Researcher: The target is a copper-sensing transcriptional repressor of the CsoR family, from Candidatus Hakubella thermalkaliphila: MSCYLKGKDKILIRLKRMEGQVRGIQRMVQQGKYCIDILTQLSSVMAASQKLGLIVLENHIQGCVRDTVSHKRDNASVEELVKVIQEFVKS

The starting nanobody, numbered sequentially along its chain, is: QVQLQESGGGLVQAGGSLRLSCAASAASDDIVLTGWYRQAPGKERAAAAAANIFGGTIAADSVKGRFTISRDNAKNTVYLQMNSLKPEDTAVYYCAALDDGEEGETYWGQGTQVTVSS

Folding the sequences together gives this model.
Amino acid sequence: MSCYLKGKDKILIRLKRMEGQVRGIQRMVQQGKYCIDILTQLSSVMAASQKLGLIVLENHIQGCVRDTVSHKRDNASVEELVKVIQEFVKS
Amino acid sequence: QVQLQESGGGLVQAGGSLRLSCAASAASDDIVLTGWYRQAPGKERAAAAAANIFGGTIAADSVKGRFTISRDNAKNTVYLQMNSLKPEDTAVYYCAALDDGEEGETYWGQGTQVTVSS
């Protein structure tokens, strides 16, 4: 899975930010904050995670698609990547 | 820096409807959720309805079935359709945008007054 490593620093920064968001939610629960406020923060973390997943996938595609095009591999590899993208977007 | 512009507030009779709009000044790759909070007199500001950028929505039980949140990504605008309004819905409504970027900030609009008379 080395194809995504070019963006490693940005991925790690976003992961560290999500960790902080989760710790903030823990404090809200401990303080007995309103349920909908907690769910709103959870929805934000879910969206941030999904966005990061797309960043990882994009980096992988750029590396692996370029290798496929450069080596003139068959189109089955590209179709497999398209399927992965479609499944990720649906989840 | 994202700036939020609310519109659509006002005075309405109980049972009536209002539609609030919240337009963002520019698209931002860092905003992952937008929504509406409200603050009634003497109460803390609380989430009323929110939508994330992937379509997930959250609504308070007190507004469920009456308020519908929607998003127009092309216009960077979030709408709150408020139907069957009650005097208890009287509050200042604030648009909010939640950021997943390096700073992790919440951006707030100036607020728009919604007043529901009996």
């Amino acid at each position: 899975m080395s194809c995504y490593l070019k963006g490693k620093d940005k991925i790690l920064i976003r992961l560290k930010r999500m960790e902080g968001q989760v710790r903030g939610i823990q404090r809200m629960v401990q303080q007995g904050k309103y349920c909908i406020d907690i769910l709103t923060q959870l929805s934000s973390v879910m969206a941030a995670s999904q966005k990061l997943g797309l960043i990882v996938l994009e980096n992988h595609i750029q590396g692996c698609v370029r290798d496929t095009v450069s080596h003139k591999r068959d189109n089955a590899s590209v179709e497999e990547l398209v399927k992965v993208i479609q499944e990720f977007v649906k989840s | 820096q994202v700036q939020l512009q609310e519109s659509g507030g006002g005075l309405v009779q109980a049972g009536g409807s209002l539609r609030l709009s919240c337009a963002a000044s520019a698209a931002s790759d860092d905003i992952v959720l937008t929504g509406w909070y409200r603050q009634a007199p003497g109460k803390e500001r609380a989430a009323a309805a929110a939508a994330n950028i992937f379509g997930g929505t959250i609504a308070a039980d007190s507004v469920k079935g009456r308020f519908t949140i929607s998003r127009d990504n092309a216009k960077n605008t979030v709408y709150l359709q408020m139907n069957s309004l009650k005097p208890e819905d009287t509050a200042v409504y604030y648009c909010a945008a939640l950021d997943d970027g390096e700073e992790g900030e919440t951006y707030w609009g100036q607020g728009t007054q919604v007043t529901v008379s009996s």

Modeller: Every structure and effect here comes from comparing computed models, and none is measured.

Researcher: The first mutant combines Val32Asn in CDR1 with Ile58Val in CDR2. Val32 rests against the target's Ser44 and Ala47, and Ile58 against its Leu39. What happens?

Modeller: Predicted affinity rises, and this becomes the template. Asn32 sits against the target's Ala47 and Ala48 and hydrogen bonds to Lys51, while Val58 reaches Ile36, Leu39 and Thr40. The binder's Asn52 adds a hydrogen bond to the target's Ser43 backbone, though its Ala47 stops packing against Asp37. Either mutation could account for the gain.

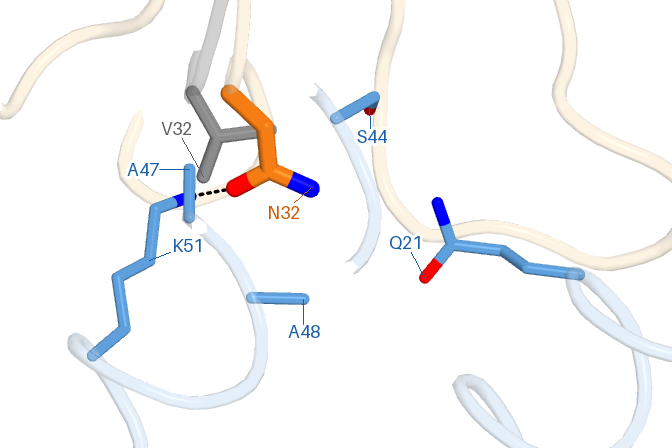
Val32Asn near the target's Ala47, Ala48 and Lys51, with the old side chain gray, the new one orange and target residues blue. Only one of the repeated predictions is pictured each time, with dashes for its possible hydrogen bonds; the discussion ignores those that don't recur across predictions.

Researcher: Asp29, in CDR1, hydrogen bonds through its backbone to the target's Lys51. What about Asp29Trp?

Modeller: That is a large predicted loss, with no reliable binding pose. A backbone bond needs no particular side chain, so the cause may be the removal of a negative charge near the target's Arg14 and Lys51.

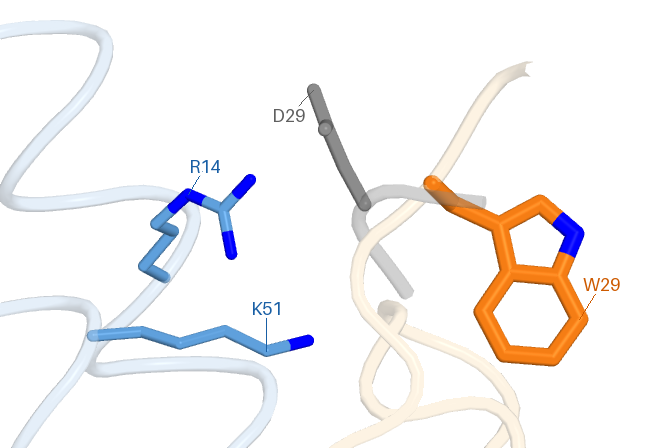
Asp29Trp beside the target's Arg14 and Lys51.

Researcher: Next come Asn52Val and Ile53Asp together, in CDR2. Asn52 hydrogen bonds to the target's Ser43 and lies against Ala47, while Ile53 only grazes Ala47 and Lys51.

Modeller: The modelled interface deteriorates badly, and the nanobody cannot be placed with confidence. Valine's side chain cannot make the amide's hydrogen bonds, which is a plausible cause, but Asp53 may share the blame.

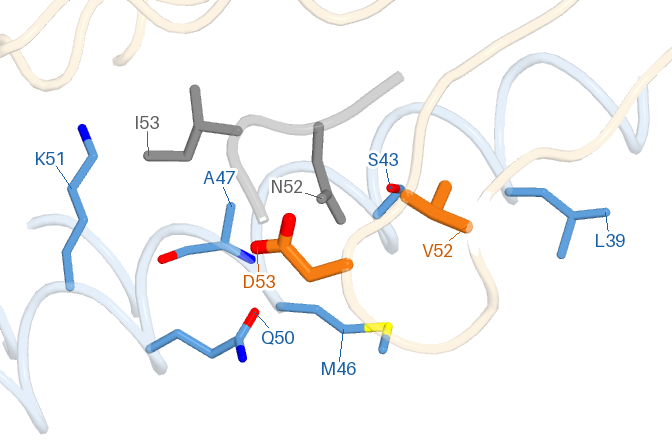
Asn52Val and Ile53Asp near the target's Ser43, Ala47 and Lys51.

Researcher: Asn32 now touches the target's Ala47 and Ala48 and bonds to Lys51. How does Asn32Trp fare?

Modeller: It is predicted to be very harmful and yields no trustworthy pose. Tryptophan gives up the amide, and its broad double ring may not fit against this stretch of helix.

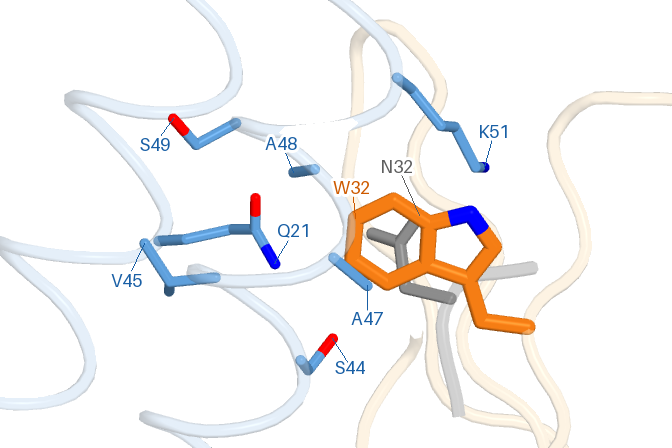
Asn32Trp against the target's Ser44, Ala47, Ala48 and Lys51.

Researcher: Suppose Ile31His in CDR1 is paired with Gly104Tyr in CDR3. Ile31 brushes the target's Lys51, and Gly104 has no lasting contact.

Modeller: The modelled interaction gets weaker. His31 still only brushes Lys51, while Tyr104 lies against the target's Arg17 and hydrogen bonds to its backbone. These added contacts don't explain the loss, and either mutation could be responsible.

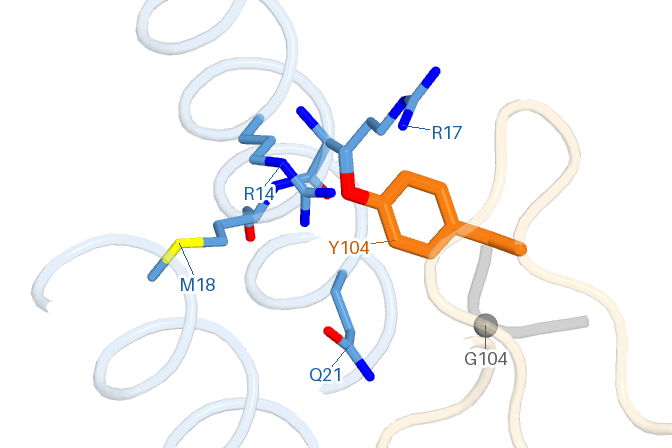
Gly104Tyr near the target's Arg14, Arg17, Met18 and Gln21.

Researcher: And Ala59Lys with Asp100Trp? Ala59, in CDR2, hardly meets the target's Ile36, and Asp100, in CDR3, forms a salt bridge with its Arg14.

Modeller: Predicted affinity falls. Lys59 remains marginal, and Trp100 spreads over the target's Arg14, Arg17, Met18 and Ala48. The salt bridge goes, and the binder's Val58 slips off Ile36 and Thr40. Packing may be a poor substitute for charge here, although the added lysine could also matter.

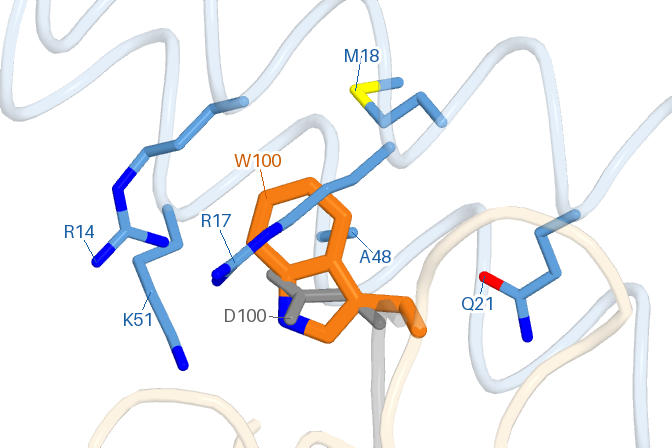
Asp100Trp among the target's Arg14, Arg17, Met18 and Ala48.

Researcher: What of Asp29Glu with Asn32Asp? Both original residues hydrogen bond to the target's Lys51, Asp29 by its backbone, and Asn32 also touches Ala47 and Ala48.

Modeller: Predicted affinity falls steeply, and no dependable pose emerges. Extra negative charge near a lysine is apparently not enough. Glu29 may be too long, or Asp32 may be costly to bury against alanines; this mutant cannot tell them apart.

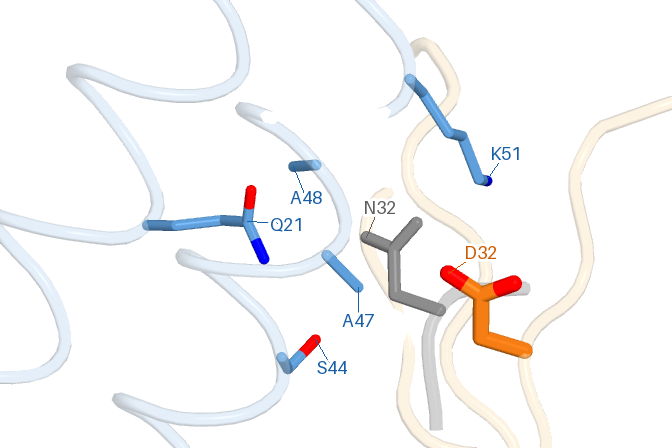
Asn32Asp beside the target's Ala47, Ala48 and Lys51.

Researcher: Leu33, in CDR1, packs against the target's Thr40, Ser43 and Ser44. What does Leu33Ile do?

Modeller: The modelled interface improves, so Ile33 joins the template. It keeps Thr40 and Ser44 but leaves Ser43. The binder's Asp29 gains salt bridges to the target's Arg14 and Lys51, and its Asp30 settles against Arg17. In exchange, Asp100 loses the Arg14 bridge, and framework residues Ala46 and Ala47 lose contacts with the target's Tyr34 and Asp37. Isoleucine branches closer to the backbone, which may shift CDR1 toward the basic residues.

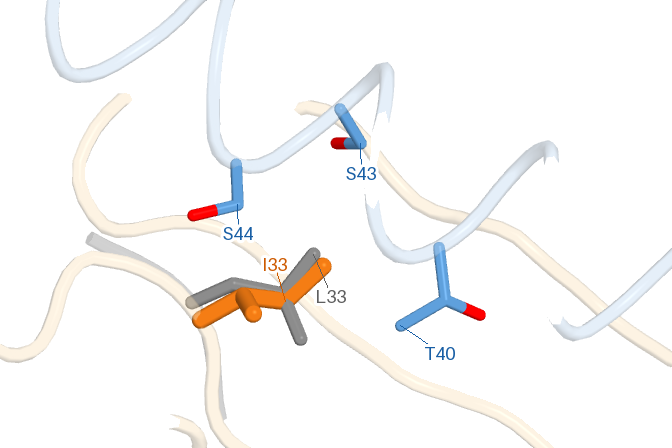
Leu33Ile against the target's Thr40, Ser43 and Ser44.

Researcher: In this template, Asp100 forms a salt bridge with the target's Arg17. How about Asp100Glu?

Modeller: There is a predicted loss. Glu100 only skims the target's Arg17, Met18, Gln21 and Ala48. Arg17 also loses its salt bridge with the binder's Asp99 and its contact with Asp30. The charge is unchanged, so the longer side chain probably misplaces the carboxylate.

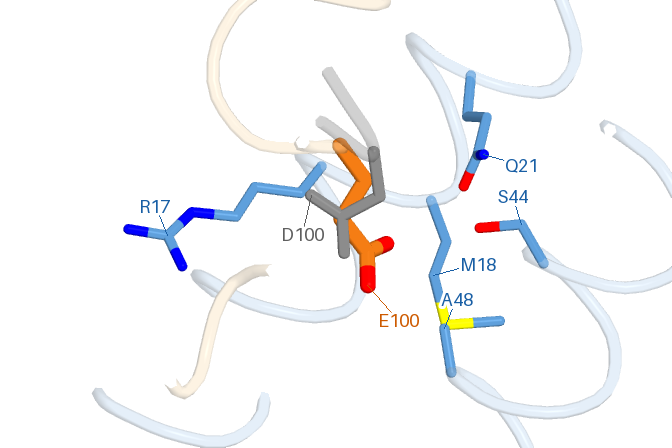
Asp100Glu near the target's Arg17, Met18, Gln21 and Ala48.

Researcher: Take Asp29Gly. Asp29 currently has salt bridges to the target's Arg14 and Lys51, plus its backbone bond to Lys51.

Modeller: The modelled interaction gets much weaker, with no convincing pose. Glycine removes the carboxylate and may loosen the loop. Together with the tryptophan result, this suggests that the aspartate side chain itself matters.

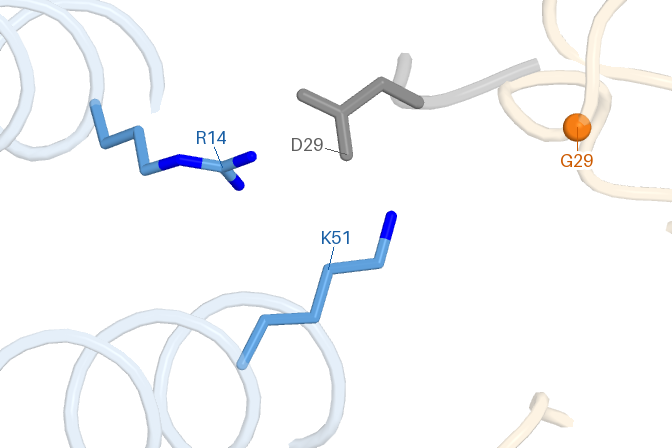
Asp29Gly beside the target's Arg14 and Lys51.

Researcher: Asp100Thr replaces the aspartate paired with the target's Arg17. What is predicted?

Modeller: A severe loss, and the complex has no well-defined arrangement. Threonine is similar in size but neutral, so it cannot form the salt bridge. This position seems to need both aspartate's charge and its short reach.

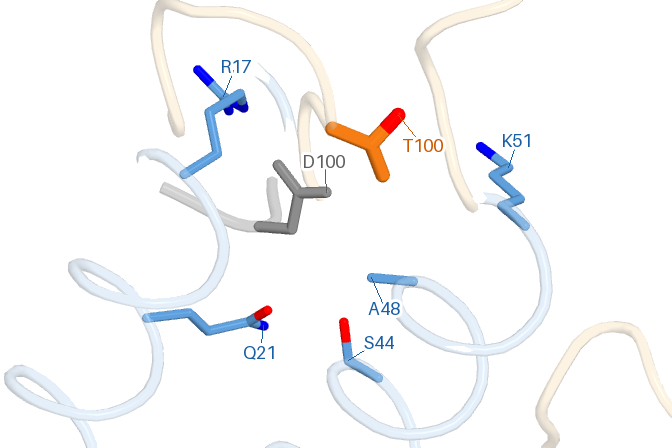
Asp100Thr near the target's Arg17, Gln21 and Ala48.

Researcher: Ile53 makes only glancing contact with the target's Ala47 and Lys51. What about Ile53Trp?

Modeller: It is predicted to be strongly harmful, leaving the pose uncertain. Such light contacts don't explain that. Isoleucine may help shape CDR2 for its neighbours Asn52 and Phe54, which would also fit the earlier mutant containing Asp53.

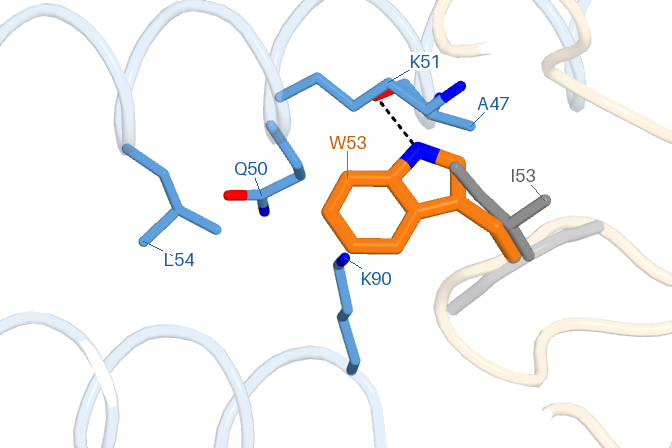
Ile53Trp near the target's Ala47, Gln50, Lys51 and Leu54.

Researcher: How does Asn32Phe do, replacing the amide that lies on the target's Ala47 and Ala48 and bonds to Lys51?

Modeller: The modelled interface deteriorates. Phe32 does fit, packing against the target's Ser44, Ala47, Ala48 and Lys51, but it cannot hydrogen bond. The binder's Asp29 loses its backbone bond and salt bridge to Lys51, and its Glu103 loses a salt bridge to Arg27. The ring's packing seems not to repay those polar contacts.

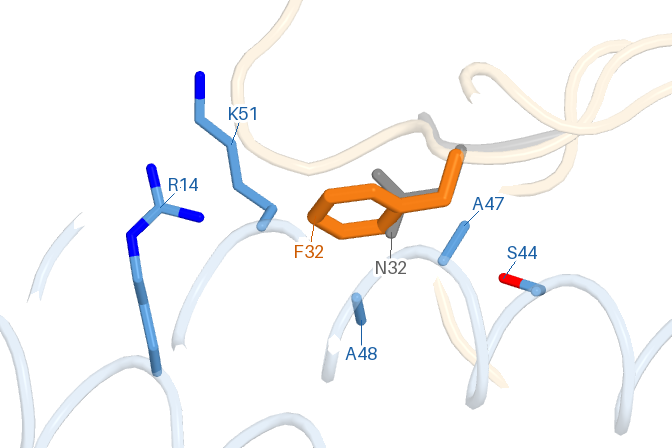
Asn32Phe against the target's Ser44, Ala47, Ala48 and Lys51.

Researcher: And Asn32Ser, at that same spot between the target's alanines and Lys51?

Modeller: Predicted affinity drops sharply, and no credible pose is found. Serine is polar too, but it may be too short either to reach Lys51 or to cover the alanines.

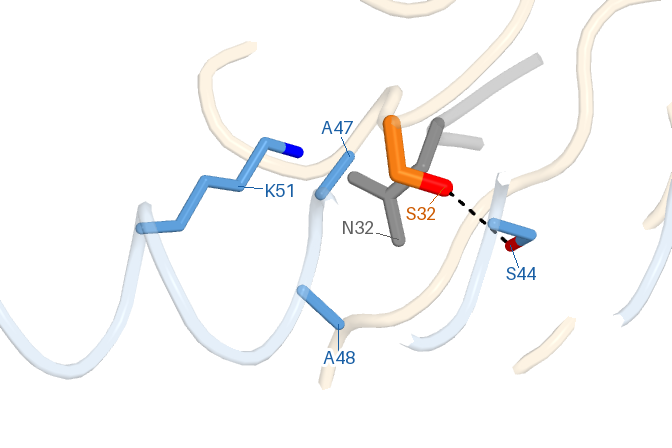
Asn32Ser near the target's Ala47, Ala48 and Lys51.

Researcher: Asp99, in CDR3, forms a salt bridge with the target's Arg17. What happens with Asp99Glu?

Modeller: It is predicted to be helpful and is carried into the template. Yet Glu99 makes no persistent contact with the target, and the binder's Glu103 loses its salt bridge to Arg27. The contacts don't account for this gain; a change in the shape of CDR3 is one possibility.

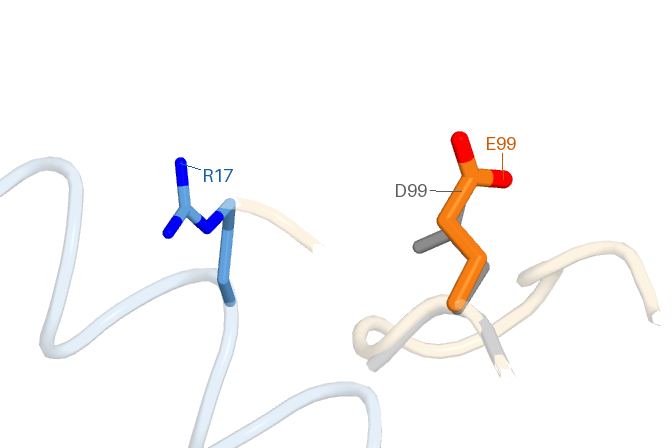
Asp99Glu and the target's Arg17.

Researcher: Now consider Asn32Gly with Ala59Ser. Asn32 still contacts the target's Ala47, Ala48 and Lys51, and Ala59 is at the fringe of Ile36.

Modeller: The pair brings a large predicted loss. Gly32 scarcely reaches the target's Ser44 and Ala47, Ser59 stays peripheral, and the binder's Asp29 loses its backbone bond to Lys51. Emptying position 32 is the likelier cause, given the serine result there, but it isn't isolated.

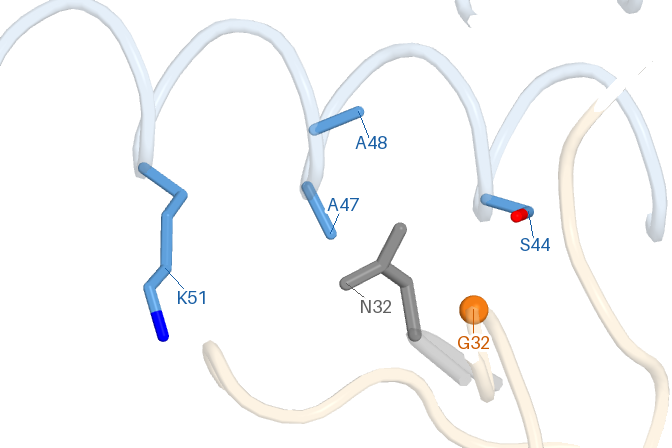
Asn32Gly near the target's Ser44, Ala47, Ala48 and Lys51.

Researcher: Gly101, in CDR3, lightly touches the target's Arg17, Gly20 and Gln21. What does Gly101Leu do?

Modeller: The modelled interaction gets far weaker. Leu101 lodges against the target's Gly24, Ile25, Met28 and Gln41, while the binder's Asp100 gives up its Arg17 salt bridge and lies against Gln21. Accommodating leucine appears to pull the loop away from a valuable charge pair.

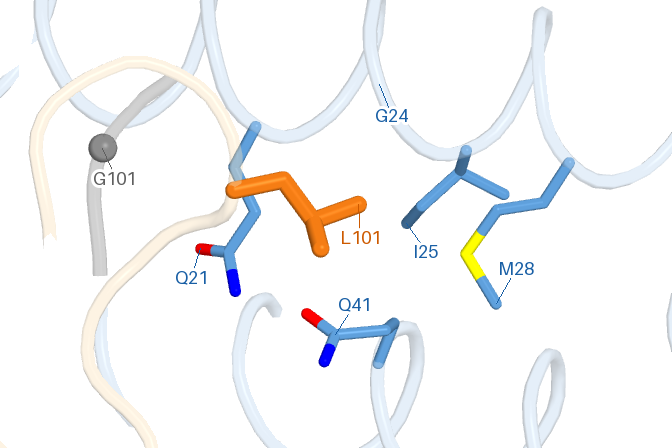
Gly101Leu among the target's Gln21, Gly24, Ile25, Met28 and Gln41.

Researcher: What about Asn32Phe on the template carrying Glu99? Asn32 has the same contacts with the target's Ala47, Ala48 and Lys51.

Modeller: Here it is predicted to be harmless, with no clear gain, so the template keeps Asn32. Phe32 again packs against the target's Ser44, Ala47, Ala48 and Lys51, and the binder's Asp29 again loses its bonds to Lys51. This template already lacks the salt bridge from its Glu103 to Arg27, which may be why the mutation costs less.

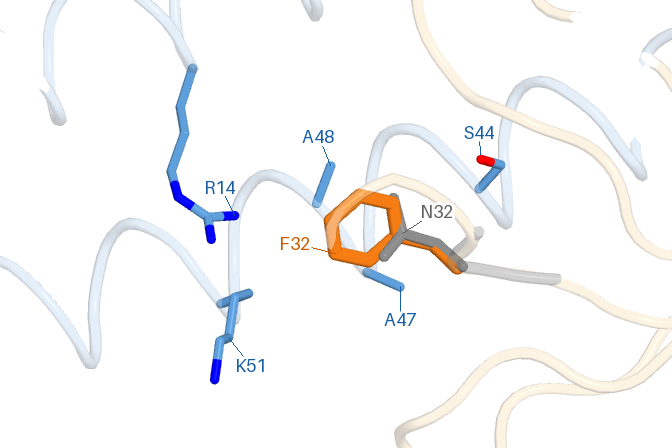
Asn32Phe beside the target's Ser44, Ala47, Ala48 and Lys51.

Researcher: Which design comes out best overall?

Modeller: The one carrying Val32Asn, Leu33Ile, Ile58Val and Asp99Glu. Its modelled interface is confident and greatly improved over the start. Its sequence is: QVQLQESGGGLVQAGGSLRLSCAASAASDDINITGWYRQAPGKERAAAAAANIFGGTVAADSVKGRFTISRDNAKNTVYLQMNSLKPEDTAVYYCAALEDGEEGETYWGQGTQVTVSS

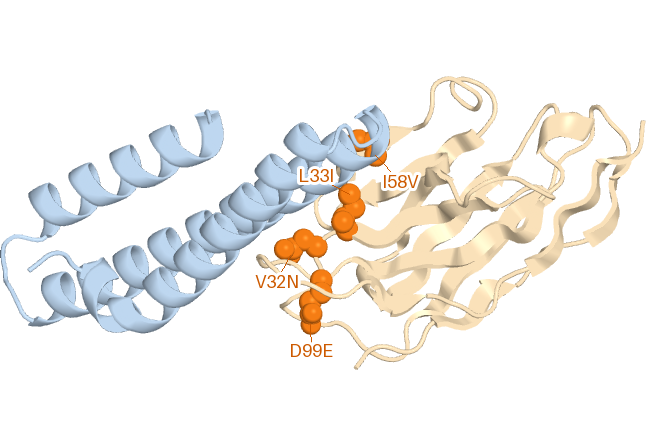
The final complex, with the target pale blue, the binder pale orange and the side chains that differ from the start as orange spheres.

Researcher: What does this target want from a binder?

Modeller: The predictions favor well-placed acids facing its basic residues. The binder's Asp29 pairs with the target's Arg14, Arg17 and Lys51, Asp30 and Asp100 with Arg17, and Glu102 with Arg23 and Arg27. Aspartate does best at binder positions 29 and 100, while glutamate is preferred at 99, for unclear reasons.

Along the target's helix from Ile36 to Leu54, the models favor close packing with amide hydrogen bonds. The binder's Asn32 bonds to Lys51 and its Asn52 to Ser43, Ile33 covers Thr40 and Ser44, and Val58 covers Leu39 and Thr40. Its Phe54 lies over Ala47, Gln50, Lys51 and Leu54, though that position, like 30 and 102, is never varied.

The predictions argue against neutralizing Asp29, neutralizing or lengthening Asp100, and putting tryptophan or a very small residue at binder position 32, where phenylalanine at best breaks even. They also disfavor added bulk at Ile53 and Gly101, even though these barely meet the target, and trading salt bridges for extra hydrophobic contact.